Designing a minibinder against a UstS-like glutathione S-transferase domain protein

A tryptophan on one of the target's helices is the landmark of this site, a broad aromatic ring among hydrophobic and charged neighbors. The target is a glutathione S-transferase UstS-like C-terminal domain-containing protein from leotiomyceta, possibly just one domain of it. The binder has 63 residues in three helices. All structures and binding outcomes here are computed rather than measured.

Target sequence: MDSFAVAAHLDRTFPSPPLFPSRDASYALALAVDRLVASVTSRCFMLVIPRAAEFLDPRGREYFIKTRSARFGKPLSEVRPQDADQVRAIINAAATEMAPLAQMLRGRLGKNGPFLEGERPGYADFLIVSFLVWIERCDKELWTALLKVGEGEVQALWDVCLPWVNGQGEDKEWEIPR

Starting binder: SRLKEKMSEKAIEFIEKTGGSAATMKKKLQFIEVMKFMMFISDDDDDDEEVDIFDSLLEERLQ

Predicted structure:
Amino acid sequence: MDSFAVAAHLDRTFPSPPLFPSRDASYALALAVDRLVASVTSRCFMLVIPRAAEFLDPRGREYFIKTRSARFGKPLSEVRPQDADQVRAIINAAATEMAPLAQMLRGRLGKNGPFLEGERPGYADFLIVSFLVWIERCDKELWTALLKVGEGEVQALWDVCLPWVNGQGEDKEWEIPR
Amino acid sequence: SRLKEKMSEKAIEFIEKTGGSAATMKKKLQFIEVMKFMMFISDDDDDDEEVDIFDSLLEERLQ
Repeated sequence: MDSFAVAAHLDRTFPSPPLFPSRDASYALALAVDRLVASVTSRCFMLVIPRAAEFLDPRGREYFIKTRSARFGKPLSEVRPQDADQVRAIINAAATEMAPLAQMLRGRLGKNGPFLEGERPGYADFLIVSFLVWIERCDKELWTALLKVGEGEVQALWDVCLPWVNGQGEDKEWEIPR
Repeated sequence: SRLKEKMSEKAIEFIEKTGGSAATMKKKLQFIEVMKFMMFISDDDDDDEEVDIFDSLLEERLQ
């Protein structure tokens, strides 16, 4: 699934607030961030996928459990490791993979603001935040560890986006890119 | 391809002009949340049940 086509369509239809404030520079950034988020999920999927069943209606849940248990070759309830040391190792590996995202959020050349592009949110930021929303719902220990990566940059992004996550953001005029 | 078509259709249907920029931002973020999570948990099969899972996740998240 090419999620960028959907994001571009949303931006064309509802241009304010923009998902690509710097146009193709924002798009290039989002491509890189998407790959980095995927790298994090590749380390921790066994803590997350089993919990997805809990968000589905009864028919969807039954189907999901059957098909994903078959895919993993064992009951979905057993995909998460039972050994606490193994879970800890998984969380630590995911946190290690998160470090480049924290570095990008921190910046180096005078970036001002909590978003990857500074003061303007974009699709790349939403890729990180949307991932963290689901992690919080699926594994609180993992979520806590991921927010702590870096020197506060991931936490700052979460904090600034949380009003939108919760439906309590304030209206603002956003510049539409040319 | 069935899932991809459904996501494309739902993206516009889901975001209605219901308020100021904050409401639009919330809706964009919420749709992206569900879309990306579904892509993450999806099977390779393009079954109708995968589309039903997407609809279920979308409804659950937006309630």

Each round makes two replacements in the baseline, the best design so far, so neither can be judged alone. Replaced residues belong to the binder, and the residues they touch belong to the target.

Round 1. Q: Tyrosine goes in place of Ile15, which rests on Leu10 and Phe14, and glutamate in place of Leu57, which rests on Leu56 and Trp134. Keep, cut, or indifferent? A: Cut; predicted binding worsens sharply. Tyr15 retains both partners. Glu57 hydrogen-bonds to the backbone of the target's Asp57, but leaves Trp134 and brings two negative charges together, a plausible cost.

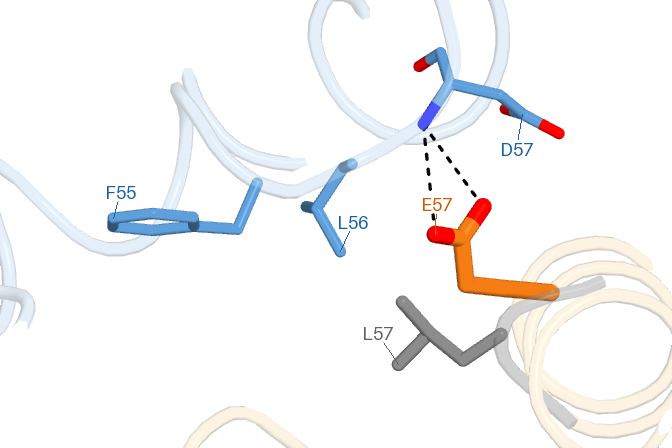
Glutamate in place of Leu57 near target Phe55, Leu56 and Asp57, with the old binder overlaid on the new pose (old side chain gray, new orange, target residues blue). Dashes in these pictures mark polar contacts in a single prediction; a bond that most other predictions lack is treated as absent in the text.

Round 2. Q: Thr24 touches Pro17, and Phe40 nestles against Thr41, Phe45, Val48 and Ile49. How would isoleucine in place of Thr24 and leucine in place of Phe40 change engagement with the target? A: They weaken predicted engagement. Ile24 still meets Pro17, but Leu40 reaches only Ile49, probably too small to cover this hydrophobic patch.

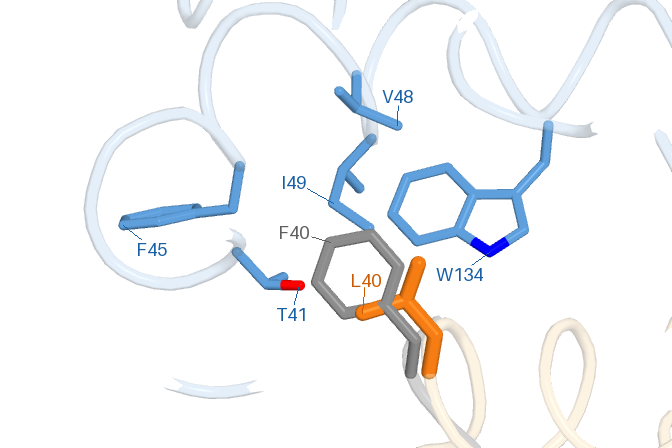
Leucine in place of Phe40, with target Thr41, Phe45, Val48 and Ile49.

Round 3. Q: Ile15 lies against Leu10 and Phe14, and Met35 against Ser3 and Val6. With threonine in place of Ile15 and leucine in place of Met35, do we lose affinity? A: Yes, predicted affinity falls steeply. Leu35 preserves its contacts, while Thr15 trades Leu10 for Thr13. A smaller, polar side chain may suit these greasy neighbors poorly.

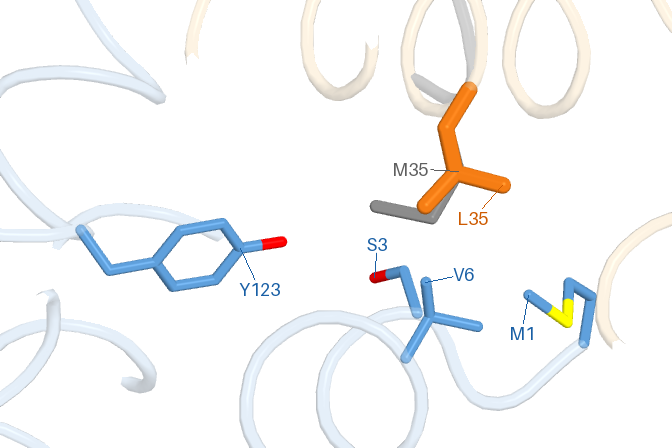
Leucine in place of Met35, with target Ser3 and Val6.

Round 4. Q: Ala22 sits against Gly169, Glu170 and Asp171, with a backbone hydrogen bond to the last, and Glu49 leans on Tyr63. Is lysine in place of Ala22, with methionine in place of Glu49, better, worse, or the same? A: Better, by prediction, and both enter the baseline. Lys22 exchanges the old contacts for a salt bridge with Glu173, and Met49 lies against Arg59 as well as Tyr63. A positive charge likely suits the acidic loop, and methionine offers a flexible nonpolar chain for packing.

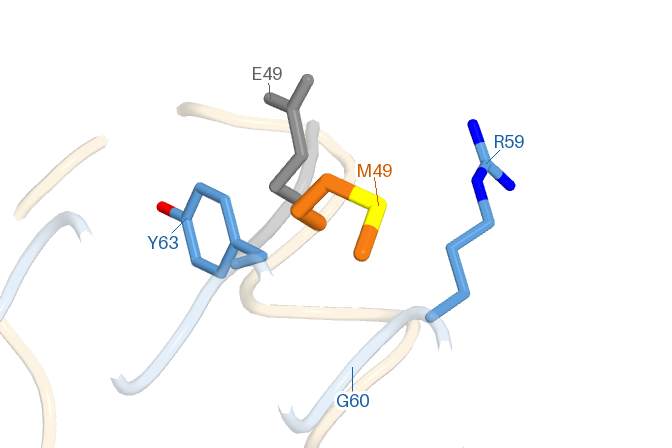
Methionine in place of Glu49, with target Arg59, Gly60 and Tyr63.

Round 5. Q: Ser8 grazes Val6 and His9, while Lys26 contacts Trp164 and Gly167. Would you keep aspartate in place of Ser8 and arginine in place of Lys26? A: Either way; predicted binding hardly shifts, so the baseline stands. Asp8 meets His9, and Arg26 adds a salt bridge with Asp171 and a hydrogen bond to the Gly169 backbone. Water may compete for these polar contacts, leaving little net gain.

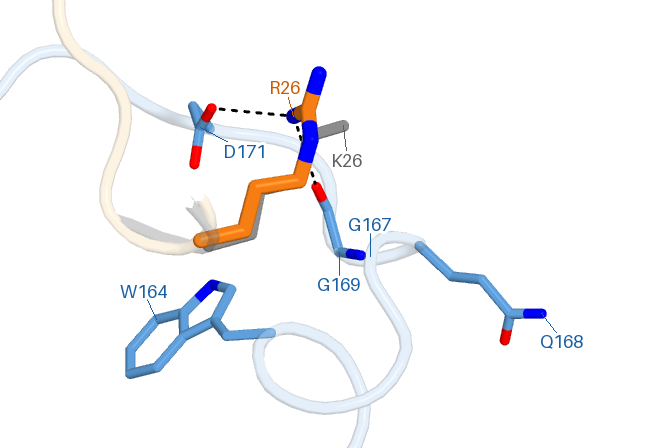
Arginine in place of Lys26, with target Trp164, Gly167, Gly169 and Asp171.

Round 6. Q: Thr24 only brushes Pro17 and Asp171, whereas Ile32 fits against Leu19, Tyr123 and Phe126. Are serine in place of Thr24 and alanine in place of Ile32 likely to hurt the interaction? A: Yes, the predicted harm is large. Ser24 stays peripheral, and Ala32 retains only Phe126. Shrinking to a methyl group probably leaves a hydrophobic gap.

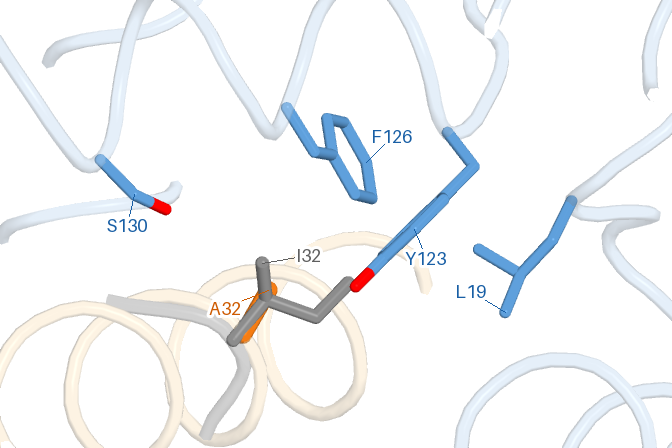
Alanine in place of Ile32, with target Leu19, Tyr123 and Phe126.

Round 7. Q: Leu29 contacts Phe126, Val129, Trp164 and Val165, and Phe37 contacts Ala52 and Trp134. What is your call on methionine in place of Leu29 and tyrosine in place of Phe37? A: Cut; computed binding is much worse. Both keep their partners and Met29 adds Ser130, so their contacts do not explain the drop. This surface may be particular about shape, or unwelcoming to a hydroxyl.

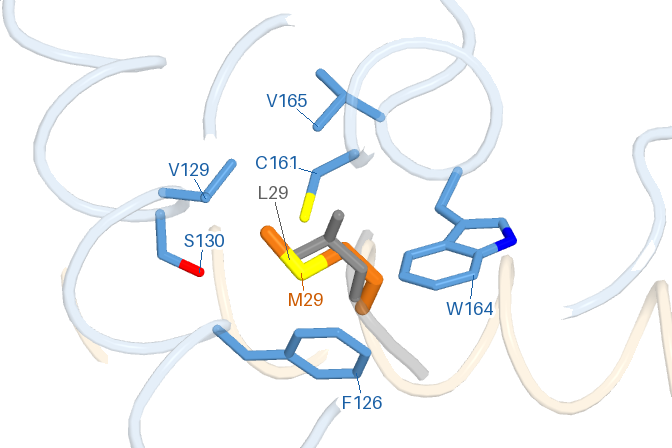
Methionine in place of Leu29, with target Phe126, Val129, Ser130, Trp164 and Val165.

Round 8. Q: In the binder's loop, Ser42 makes a backbone hydrogen bond to Arg71, and Asp47 touches Tyr63. How would asparagine in place of each change engagement? A: Predicted engagement is about the same, and neither is carried forward. Asn42 gives up the bond and skims Arg68, Asn47 hydrogen-bonds to Tyr63, and the binder's Asp43 loses its salt bridge with Arg68. Gains and losses may roughly cancel.

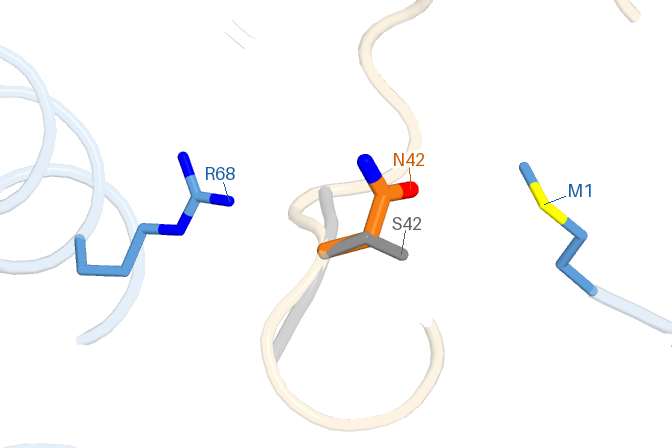
Asparagine in place of Ser42, with target Met1 and Arg68.

Round 9. Q: Ala11 lightly touches Val6 and Leu10. Lys36 hydrogen-bonds to Ser3, forms a salt bridge with Asp34 and lies along Leu127. Do valine in place of Ala11 and histidine in place of Lys36 cost affinity? A: Yes, a great deal in the prediction. His36 hydrogen-bonds to Tyr123 but, shorter and mostly uncharged, loses the salt bridge. Val11 presses on Val6 while the binder's Ile12 loses Thr13 and Phe14. Either disturbance could contribute.

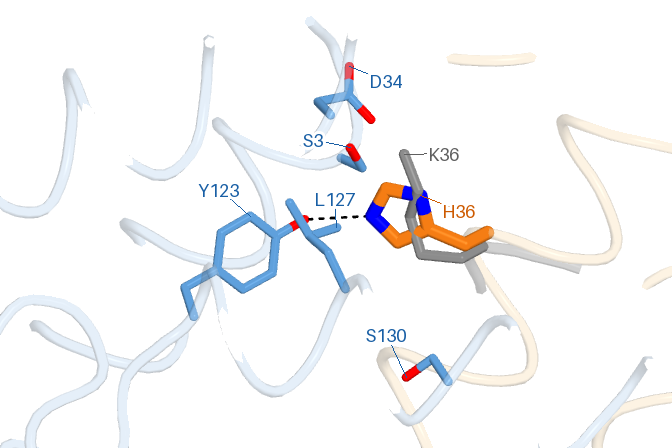
Histidine in place of Lys36, with target Ser3, Asp34, Tyr123 and Leu127.

Round 10. Q: Met7 makes only glancing contact with Val6, and Leu57 rests on Leu56. Is alanine in place of Met7, with phenylalanine in place of Leu57, better, worse, or the same? A: Worse, as modelled. Ala7 has no lasting contact, Phe57 finds no additional partner, and the binder shifts on the target. The ring may be awkward to accommodate, though the shift obscures the cause.

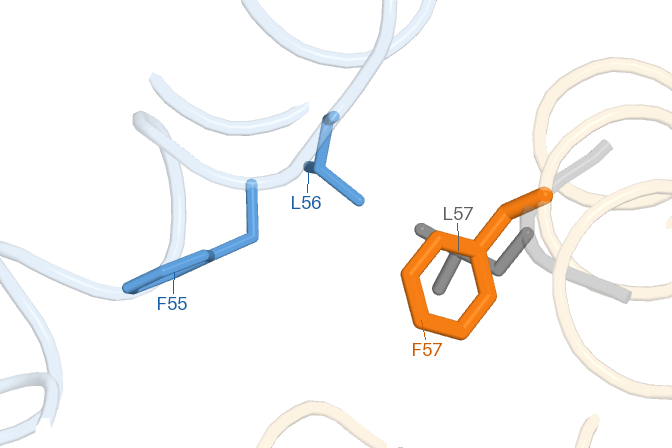
Phenylalanine in place of Leu57 near target Phe55 and Leu56, with the old binder overlaid on the new pose.

Round 11. Q: Phe37 spans Ala52 and Trp134, while Asp44 has no regular partner. Would you keep or drop valine in place of Phe37 and leucine in place of Asp44? A: Drop them; predicted binding suffers badly. Leu44 finds Thr67, but Val37 loses Ala52, and the binder's loop loses bonds to Arg68 and Arg71. Together with round 7, this suggests that position 37 suits a large, wholly nonpolar ring.

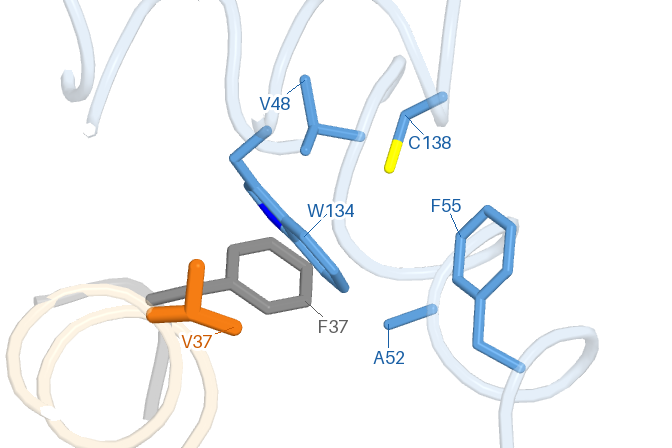
Valine in place of Phe37, with target Val48, Ala52 and Trp134.

Round 12. Q: Thr24 skims Pro17 and Asp171, and Phe31 skims Val6 and Leu10. Are methionine in place of Thr24 and tryptophan in place of Phe31 likely to hurt? A: Yes, they are expected to hurt considerably. Met24 settles against Phe14 and Pro17, and Trp31 remains marginal. These contacts offer no clear explanation.

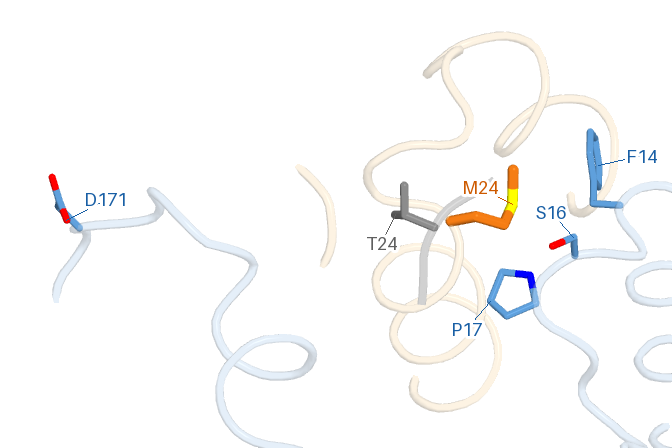
Methionine in place of Thr24, with target Phe14 and Pro17.

Round 13. Q: Ile12 lies across His9, Thr13 and Phe14, while Phe31 has only faint contact with Val6 and Leu10. Keep or cut valine in place of Ile12 and methionine in place of Phe31? A: Cut; predicted binding worsens greatly. Val12 holds only His9, and Met31 has no consistent partner. Isoleucine's extra carbon may supply needed reach, and Phe31 might support the binder's own fold.

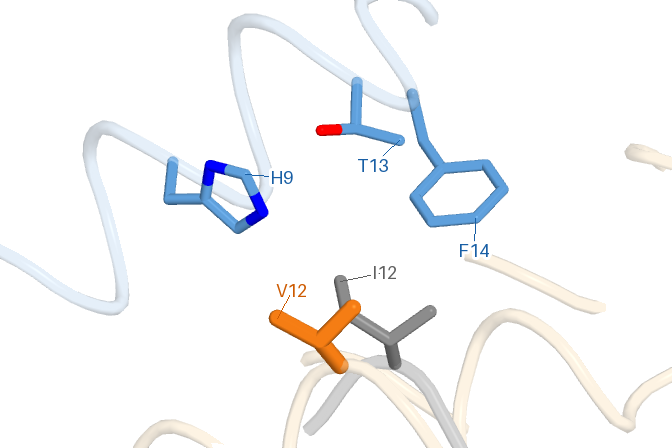
Valine in place of Ile12, with target His9, Thr13 and Phe14.

Round 14. Q: Met7 grazes Val6, and Asp47 touches Tyr63. How would glutamate in place of Met7 and tyrosine in place of Asp47 change engagement? A: Modelled engagement weakens. Glu7 brushes Asp2 and Val6, and Tyr47 makes no stable contact. Since asparagine is tolerated at 47 in round 8, that position may prefer a small polar residue.

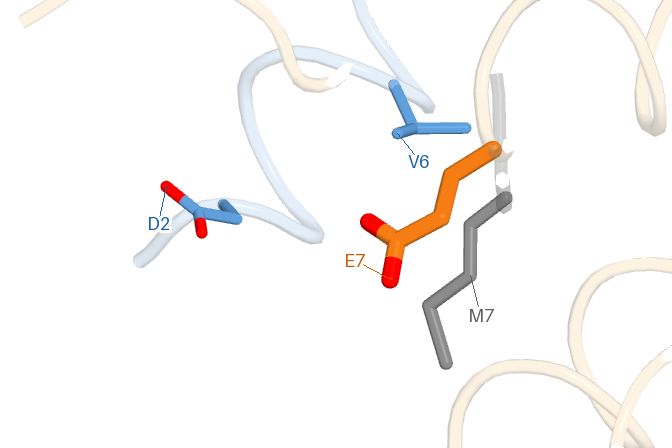
Glutamate in place of Met7, with target Asp2 and Val6.

Round 15. Q: Ala11 just reaches Val6 and Leu10, while Glu60 lies against Phe55 and forms a salt bridge with Arg137. With glutamine in place of Ala11 and leucine in place of Glu60, do we lose affinity? A: Yes, computed affinity falls sharply. Leu60 keeps Phe55 but cannot form the bridge. Gln11 hydrogen-bonds to the Val6 backbone, yet the binder's Ile12 loses all three partners. As in round 9, bulk at 11 may displace its neighbor.

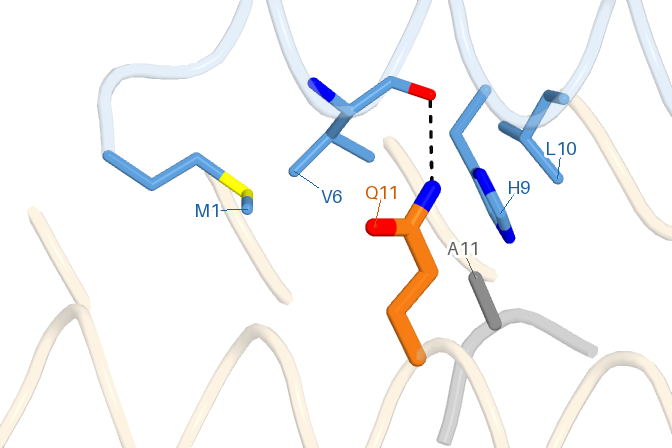
Glutamine in place of Ala11, with target Val6, His9 and Leu10.

Round 16. Q: Met7 brushes Val6, and Ile12 covers His9, Thr13 and Phe14. Is tryptophan in place of Met7, with glycine in place of Ile12, better, worse, or the same? A: Much worse, by prediction. Trp7 rests on Val6, but Gly12 scarcely reaches Phe14. Glycine removes the packing side chain and tends to loosen helices, both plausible costs.

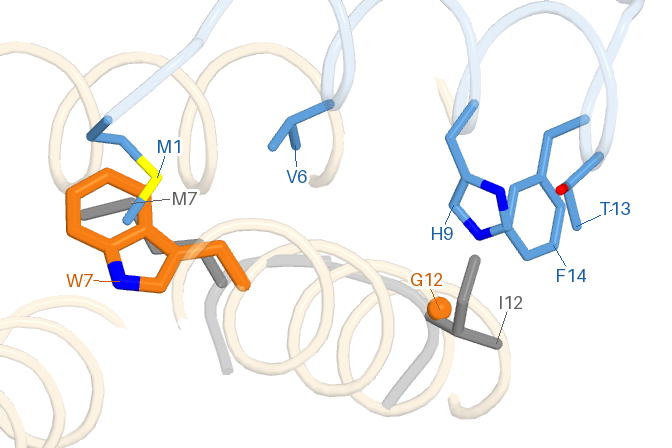
Glycine in place of Ile12 and tryptophan in place of Met7, with target Val6, His9, Thr13 and Phe14.

Round 17. Q: Lys26 contacts Trp164 and Gly167, and Met39 contacts Met1 and Ser3. Would you keep or drop tyrosine in place of Lys26 and histidine in place of Met39? A: Keep them; predicted binding improves, and both join the baseline. Tyr26 nestles among Pro163, Trp164 and Trp174, while His39 has no persistent contact. Proline and tryptophan rings are good partners for an aromatic side chain, which may explain the gain.

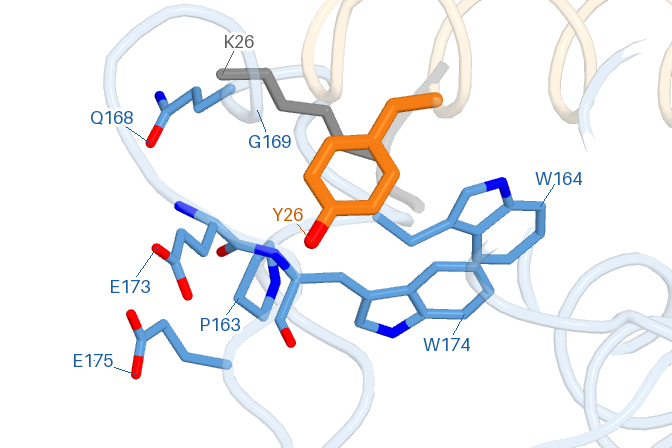
Tyrosine in place of Lys26, with target Pro163, Trp164 and Trp174.

Round 18. Q: Lys36 pairs with Asp34 and lies along Leu127, and Ile53 sits against Leu56, Tyr63 and Phe64. Is methionine in place of each likely to hurt the interaction? A: Yes, predicted binding declines, and the baseline stands. Met53 keeps all three partners. Met36 touches Leu127 and Ser130 but, like histidine earlier, loses the salt bridge, suggesting that the charge matters.

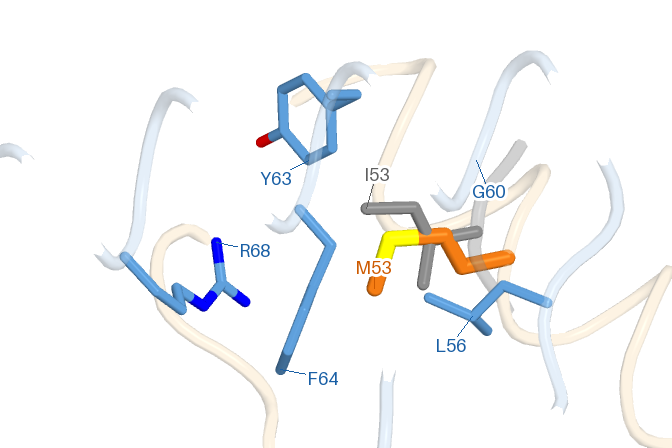
Methionine in place of Ile53, with target Leu56, Tyr63 and Phe64.

The best design comes from round 17 and carries Lys22, Tyr26, His39 and Met49. It is predicted to bind far better than the starting binder, and its interface is modelled with confidence.

Final binder: SRLKEKMSEKAIEFIEKTGGSKATMYKKLQFIEVMKFMHFISDDDDDDMEVDIFDSLLEERLQ

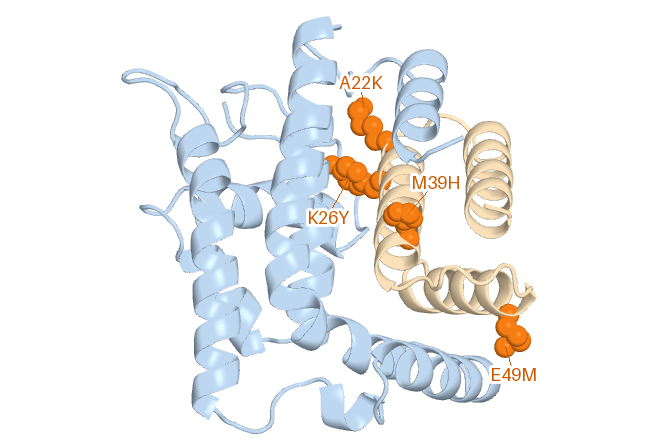
The whole final complex, with the target pale blue, the binder pale orange and side chains that differ from the start as orange spheres.

What does this target want? With the caution that every replacement comes paired, the predictions favor a well-filled hydrophobic face on the binder's middle helix: Leu29 and Ile32 around the target's Phe126, Phe37 against Ala52 and Trp134, and Phe40 over Phe45, Val48 and Ile49. They also favor an aromatic ring at binder position 26, beside the target's two loop-end tryptophans, Trp164 and Trp174. On the flanking helices, they favor a small Ala11 beside the branched Ile12 and Ile15, and nonpolar Met49, Ile53 and Leu57 along the target's Tyr63 and Leu56.

The favored charges are complementary: binder Lys22 with Glu173, Lys36 with Asp34, and Glu60 with Arg137. The predictions argue against shrinking the hydrophobic side chains, enlarging position 11, removing the charge at 36, or placing an acid near the target's Asp57. Extra contacts alone do not promise better predicted binding.